# Reading a minibinder's interface with a di-heme cytochrome c

Our target is a class IC di-heme cytochrome c from Betaproteobacteria.

Target sequence: MIRRFVVAAAALFAVAAQAVEDQALMQRGEEQVMGKCFLCHGATGDSSSPLYPKLAGQNEAYLLKQLRNFKSGERESSDMRKIVADMDDNDMRAAAHYFSHQEPSRGKSAYGEMRAIGEQIYKQGNAAKGLTPCRECHGETGTGSDVLPRIAGQHTLYIETQLTLFEERKRTNDNALMQDIAKRLTTDEIRAVAEFLRAL

Starting binder: MSERARLIVEALARDVAGLRELYDAVRAQGPVDPDGRRTLKAGMSAVQAAFSSHLEELDPDHPAVQEVFRRFREVALQIVHA

Folding the sequences together gives this model.
Amino acid sequence: MIRRFVVAAAALFAVAAQAVEDQALMQRGEEQVMGKCFLCHGATGDSSSPLYPKLAGQNEAYLLKQLRNFKSGERESSDMRKIVADMDDNDMRAAAHYFSHQEPSRGKSAYGEMRAIGEQIYKQGNAAKGLTPCRECHGETGTGSDVLPRIAGQHTLYIETQLTLFEERKRTNDNALMQDIAKRLTTDEIRAVAEFLRAL
Amino acid sequence: MSERARLIVEALARDVAGLRELYDAVRAQGPVDPDGRRTLKAGMSAVQAAFSSHLEELDPDHPAVQEVFRRFREVALQIVHA
């Protein structure tokens, strides 16, 4: 009887301590976001501008990798380099944690041939070009995993721009994987995939 | 600060004030339901788009710019917690 009360009390304290720690990490992330990020990416990472990616619901490990890579210069962006210059690693972890727990959104549905072409490329790739289906890495519904990004619901301009930067080797923080994919797509195919992903 | 930057700051301040009025109106009806949340998110997104469209024209160290950023941050935090 006494051991059951002690075990139960310890379990309640552990749950309460974890809840306080999780709340503190989320609060630190919110402070970082509201101080540095939200004017471009939105208060919840649901950017309304096609120039700035949506971050809501993005994979936490992916976000943290990108923040570190902007700070180290492994990923180039004059805007993001300025933002991350004053962030330590705990700040970056907190911001990544905050955005990864936000609800993602979808763009408007695009009907017609453009979306159908994008869906075919995403799901089937193109064997004649040696193009691997996008879903093999980014998942059936574009949610990615770990350091592989969620791309579902993303702005078409962002997708198009990043694929172009990979192809041109102006973005190189992909272990050459996305460069290989981007080289096998035409401009029209990139736009088609981006249209499919926007509504996904 | 240039006259153009001053006009931009004044417009953004009006946008933030409008968002605050929207928040107050939604909260006056009780706890924020899903429709209220969608309305507040849409308003916040519109104001954010206005800010992001002008960021290159504003000096982030100017006190008037910092004040309008602070006001927006304040109401955005309330909306996120709603």

Every structure and outcome here is a computational prediction, and nothing has been measured.

## Around the target's Leu39 and Met34

With the starting binder as our reference, we begin with Leu55Phe/Val80Ala. Binder Leu55, on helix 2, rests against target Leu39, while Val80, on helix 3, only grazes target Glu30, Ala43, Thr44 and Tyr98. Predicted binding deteriorates, and the mutant cannot be placed reliably on the target. The ring may be too bulky, but we cannot separate the edits.

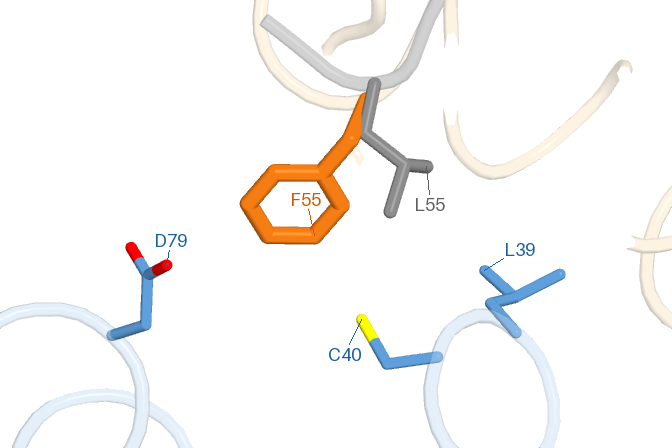
Leu55Phe, with the old side chain in gray, the new one in orange, and target Leu39, Cys40 and Asp79 in blue. Throughout, dashed lines are the polar contacts of just the one model drawn; the text counts only contacts that most of the models share.

Now take Arg73Glu. This helix 3 arginine hydrogen-bonds to the backbone of target Met34 and lies against Met34 and Phe38. The mutant shows poorer predicted binding, with no dependable structure. Glutamate is shorter and cannot donate that hydrogen bond, which may explain the loss.

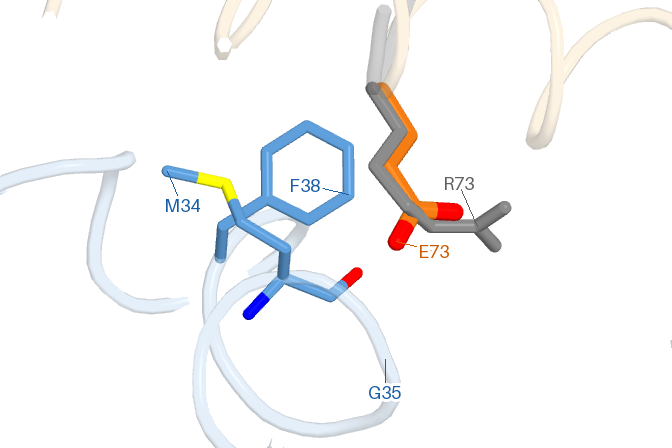
Arg73Glu beside target Met34, Gly35 and Phe38.

One turn along, Leu77Gly replaces a side chain that touches target Glu30 and Met34. The prediction is that this leaves the binder holding less tightly. Its placement is uncertain, but glycine plausibly both removes a nonpolar contact and loosens the helix.

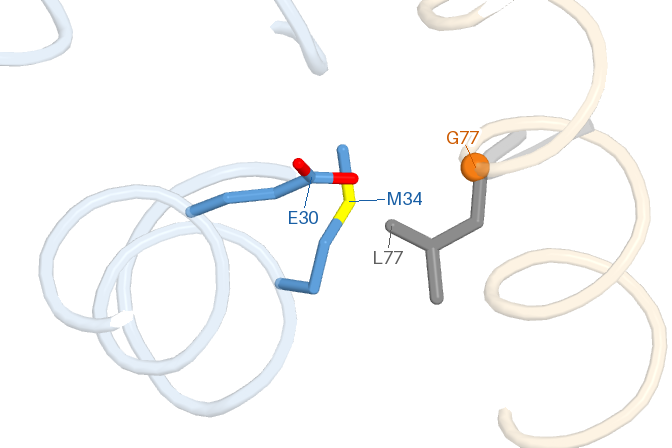
Leu77Gly beside target Glu30 and Met34.

## Helix 2 and the target's loops

In Ser52Ala/Glu56His, we change a serine that sits against target Tyr52 and a glutamate with no lasting partner. Predicted binding improves, so this becomes the reference. Binder Ala52 still meets the tyrosine, and His56 brushes target Tyr52 and Asp79. Alanine may suit the helix and the aromatic neighbour better, or removing a negative charge near Asp79 may help.

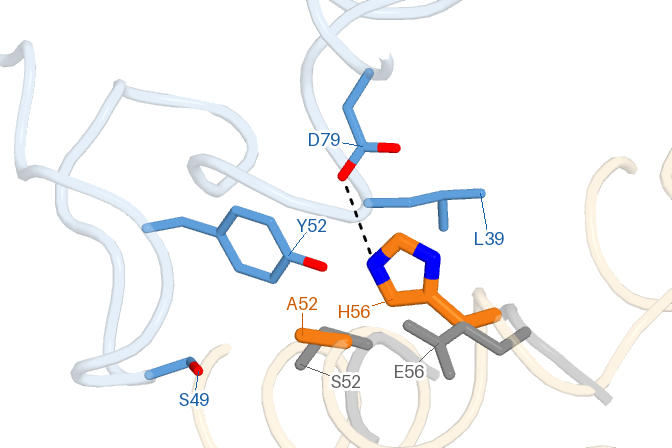
Ser52Ala/Glu56His with target Leu39, Ser49, Tyr52 and Asp79.

Next comes Met44Tyr/Phe72Trp. Binder Met44 touches target Ala43, and Phe72 spans target Phe38 and Leu39. The mutant shows essentially unchanged predicted binding, and we keep the reference. The tyrosine adds a hydrogen bond to Ala43's backbone, but binder Trp72 and Phe51 are both out of touch with Leu39. Perhaps gain and loss cancel.

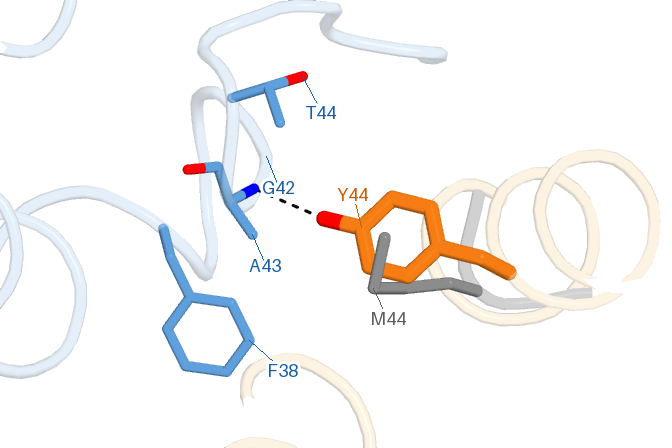
Met44Tyr with target Phe38, Gly42, Ala43 and Thr44.

## Around the binder's position 48

Consider Gln48Ile/Leu55Tyr. In our reference, Gln48 hydrogen-bonds to the backbones of target Leu39, Cys40 and Ser48, and to that serine's side chain, while resting on Gly42. Binder Leu55 meets target Leu39. Predicted binding deteriorates sharply, and no trustworthy complex emerges. Isoleucine's side chain cannot form those bonds, though the tyrosine's bulk could also be responsible.

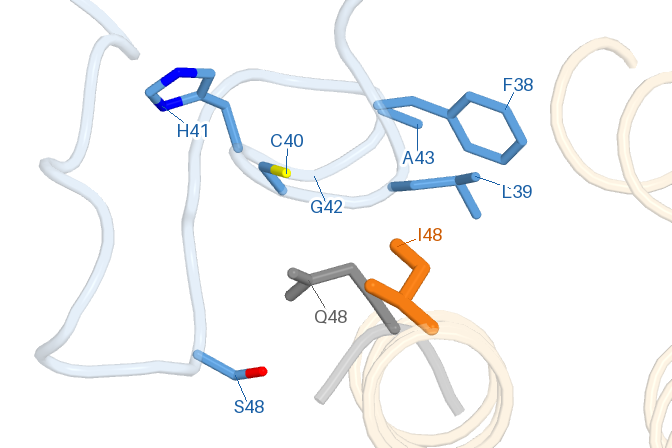
Gln48Ile with target residues Phe38 through Ala43, and Ser48.

Gln48Asn/Leu77Trp shortens that same amide and enlarges the residue lying on target Glu30 and Met34. This mutant shows poorer predicted binding, again without a clear placement. Asparagine may fall short of the target backbone, or tryptophan may crowd its neighbours.

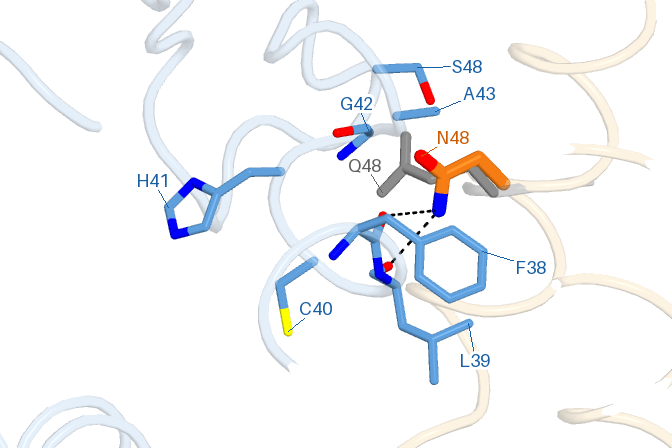
Gln48Asn with target residues Phe38 through Ala43, and Ser48.

What about Gln48Arg alone, facing that same stretch of backbone? It is expected to leave the binder holding far less tightly. We have no reliable structure, but the loss belongs to this edit. Arginine is longer, charged and unable to accept hydrogen bonds, so it probably cannot reproduce glutamine's fit.

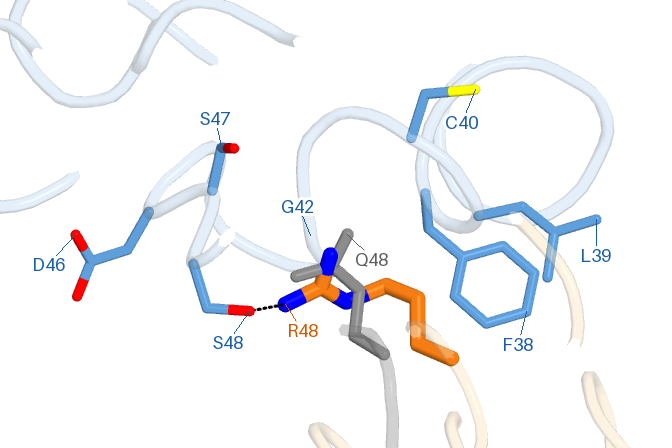
Gln48Arg near target Leu39, Cys40, Gly42, Asp46 and Ser48.

## Helix 3 and the target's Phe38

Phe69Val/Ala76Ser changes a phenylalanine touching target Leu39 and an alanine touching target Phe38. Predicted binding improves greatly, and both edits enter the reference. Binder Val69 reaches Phe38 as well as Leu39, while Ser76 only skims target Met34, Phe38 and Ala43. The smaller valine may let the helix settle more snugly, although neither edit is tested alone.

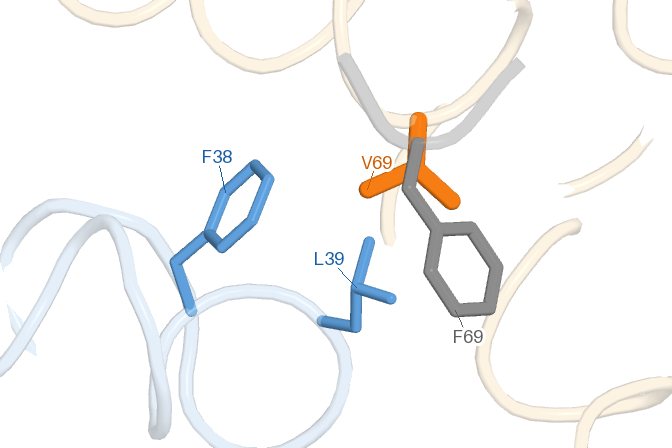
Phe69Val with target Phe38 and Leu39.

## Facing the target's Ser48, Tyr52 and Asp79

Ser45Gly changes a residue whose backbone hydrogen-bonds to target Ser48. The mutant shows better predicted binding, and we carry it forward. Binder Gly45 now hardly meets that serine, Gln48 loses its bond to the serine's side chain, and His56 gains one to target Asp79. Removing the side chain may allow a small repositioning, but these contacts do not settle the cause.

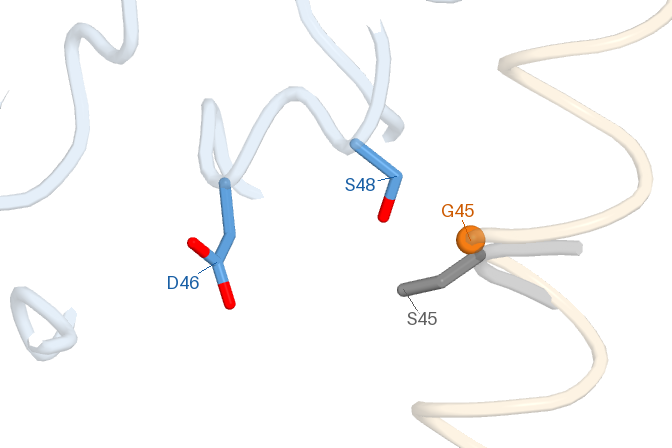
Ser45Gly with target Asp46 and Ser48.

Next door, Ala46Ser alters a residue in only glancing contact with target Ser48. By prediction, the binder holds about as tightly, so the reference stays. The new serine remains peripheral. Notice that binder His56 loses its bond to target Asp79 at no evident cost.

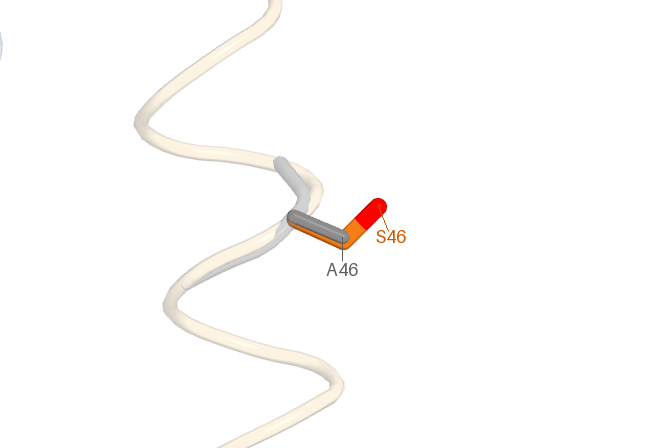
Ala46Ser, with no target residue close enough to be drawn.

With Ala52Leu, we return to the alanine against target Tyr52. Predicted binding deteriorates severely. Leucine touches target Cys40 as well as Tyr52, and binder Gly45 and Gln48 gain hydrogen bonds to target Ser48. Yet binder Met44, Gln48 and Ala49 lose their packing against target Ala43, Gly42 and Ser48, respectively. The larger side chain probably levers the helix out of its seat.

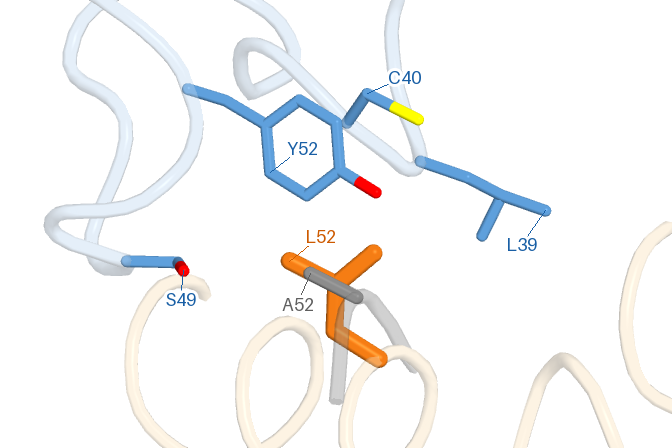
Ala52Leu with target Leu39, Cys40, Ser49 and Tyr52.

In Lys41Arg/His56Asn, the lysine has no consistent target contact, and the histidine bonds to target Asp79. The mutant shows much the same predicted binding and is not kept. Binder Arg41 grazes target Thr44, while Asn56 finds no steady partner, suggesting again that the Asp79 bond matters little.

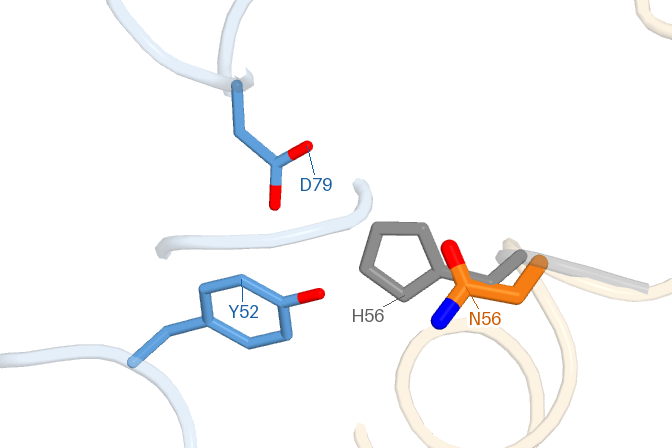
His56Asn with target Tyr52 and Asp79.

## Across the target's Met34 to Cys40 stretch

Leu55Ile/Ser76Thr changes the leucine on target Leu39 and the serine skimming target Met34, Phe38 and Ala43. We expect the binder to hold about as tightly, and the reference stands. Isoleucine keeps the Leu39 contact, and threonine settles against Met34. Binder His56 gains packing against target Asp79, while Met44 loses target Ala43. These modest changes in shape seem to be tolerated.

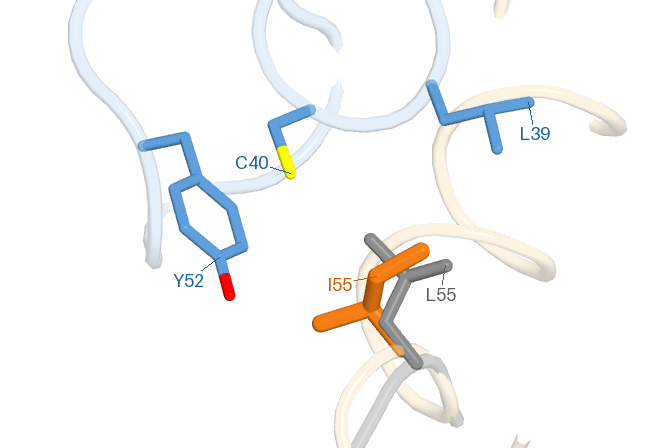
Leu55Ile with target Leu39, Cys40 and Tyr52.

Gly45Ala/Phe51His changes the glycine near target Ser48 and a phenylalanine resting on target Leu39. Predicted binding deteriorates steeply. Binder Ala45 makes a backbone bond to Ser48, but His51 has no stable contact. Binder Gln48 loses its bond to Leu39 and its contact with target Gly42, and His56 lets go of target Asp79. A polar ring may suit this nonpolar patch poorly, though the alanine could contribute too.

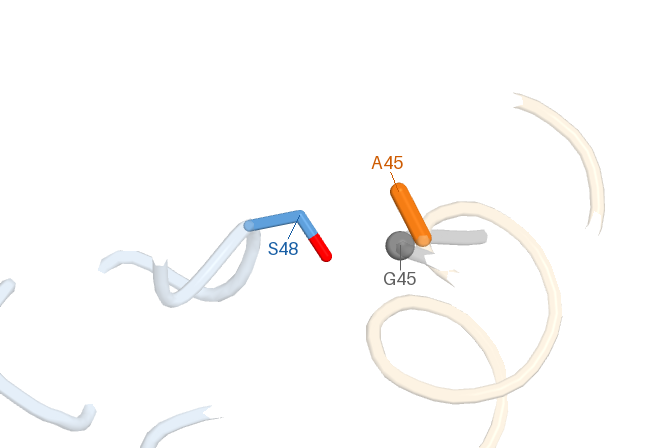
Gly45Ala beside target Ser48.

Now consider Gln48Val/Arg73Glu. The glutamine bonds to the target backbone at Leu39, Cys40 and Ser48, and the arginine does so at Met34. The mutant shows far poorer predicted binding and has no credible docked arrangement. Neither replacement can donate those side-chain hydrogen bonds, a likely reason that fits the earlier losses at both positions.

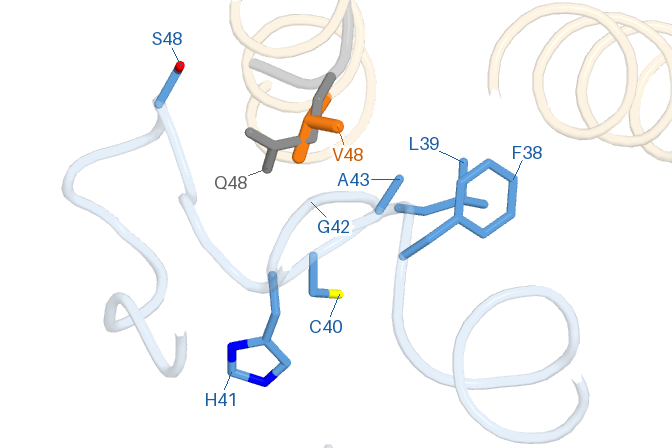
Gln48Val, laid onto the reference's pose, with target residues Phe38 through Ala43, and Ser48.

## What this target wants

The best design in the series carries Ser45Gly/Ser52Ala/Glu56His/Phe69Val/Ala76Ser. It is predicted to bind far better than the start, with a confidently modelled interface.

Best binder: MSERARLIVEALARDVAGLRELYDAVRAQGPVDPDGRRTLKAGMGAVQAAFASHLHELDPDHPAVQEVVRRFREVSLQIVHA

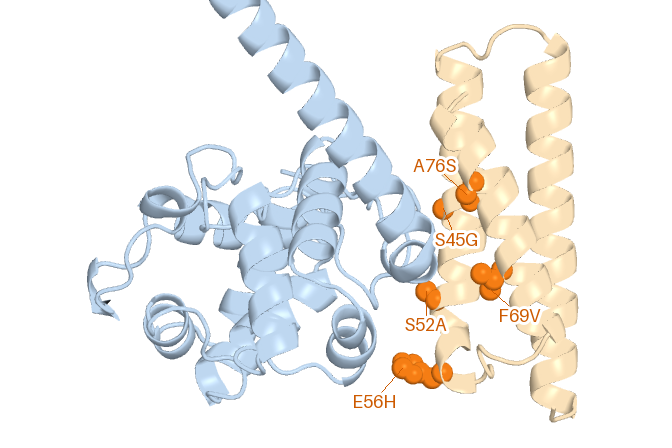
The whole complex, with the target in pale blue, the binder in pale orange, and side chains that differ from the start as orange spheres.

The predictions favor a binder that hydrogen-bonds to the target's backbone through Gln48 and Arg73, and surrounds those bonds with nonpolar contacts. Binder Phe51, Leu55, Val69 and Phe72 cover the target's Phe38 and Leu39 patch. Binder Leu77 lies across target Glu30 and Met34, and His81, never varied here, bonds to that glutamate.

They also favor small side chains at several binder positions: glycine at 45, alanine at 52, and valine at 69 together with serine at 76. Positions 41, 46 and 56 look more forgiving.

What they discourage is replacing Gln48, reversing the charge at 73, stripping the side chain from 77 or adding bulk at 52. Aromatic rings at 55 and histidine at 51 are suspect too, though seen only alongside other edits. Against this target, an added contact appears worthwhile only if the surrounding packing survives.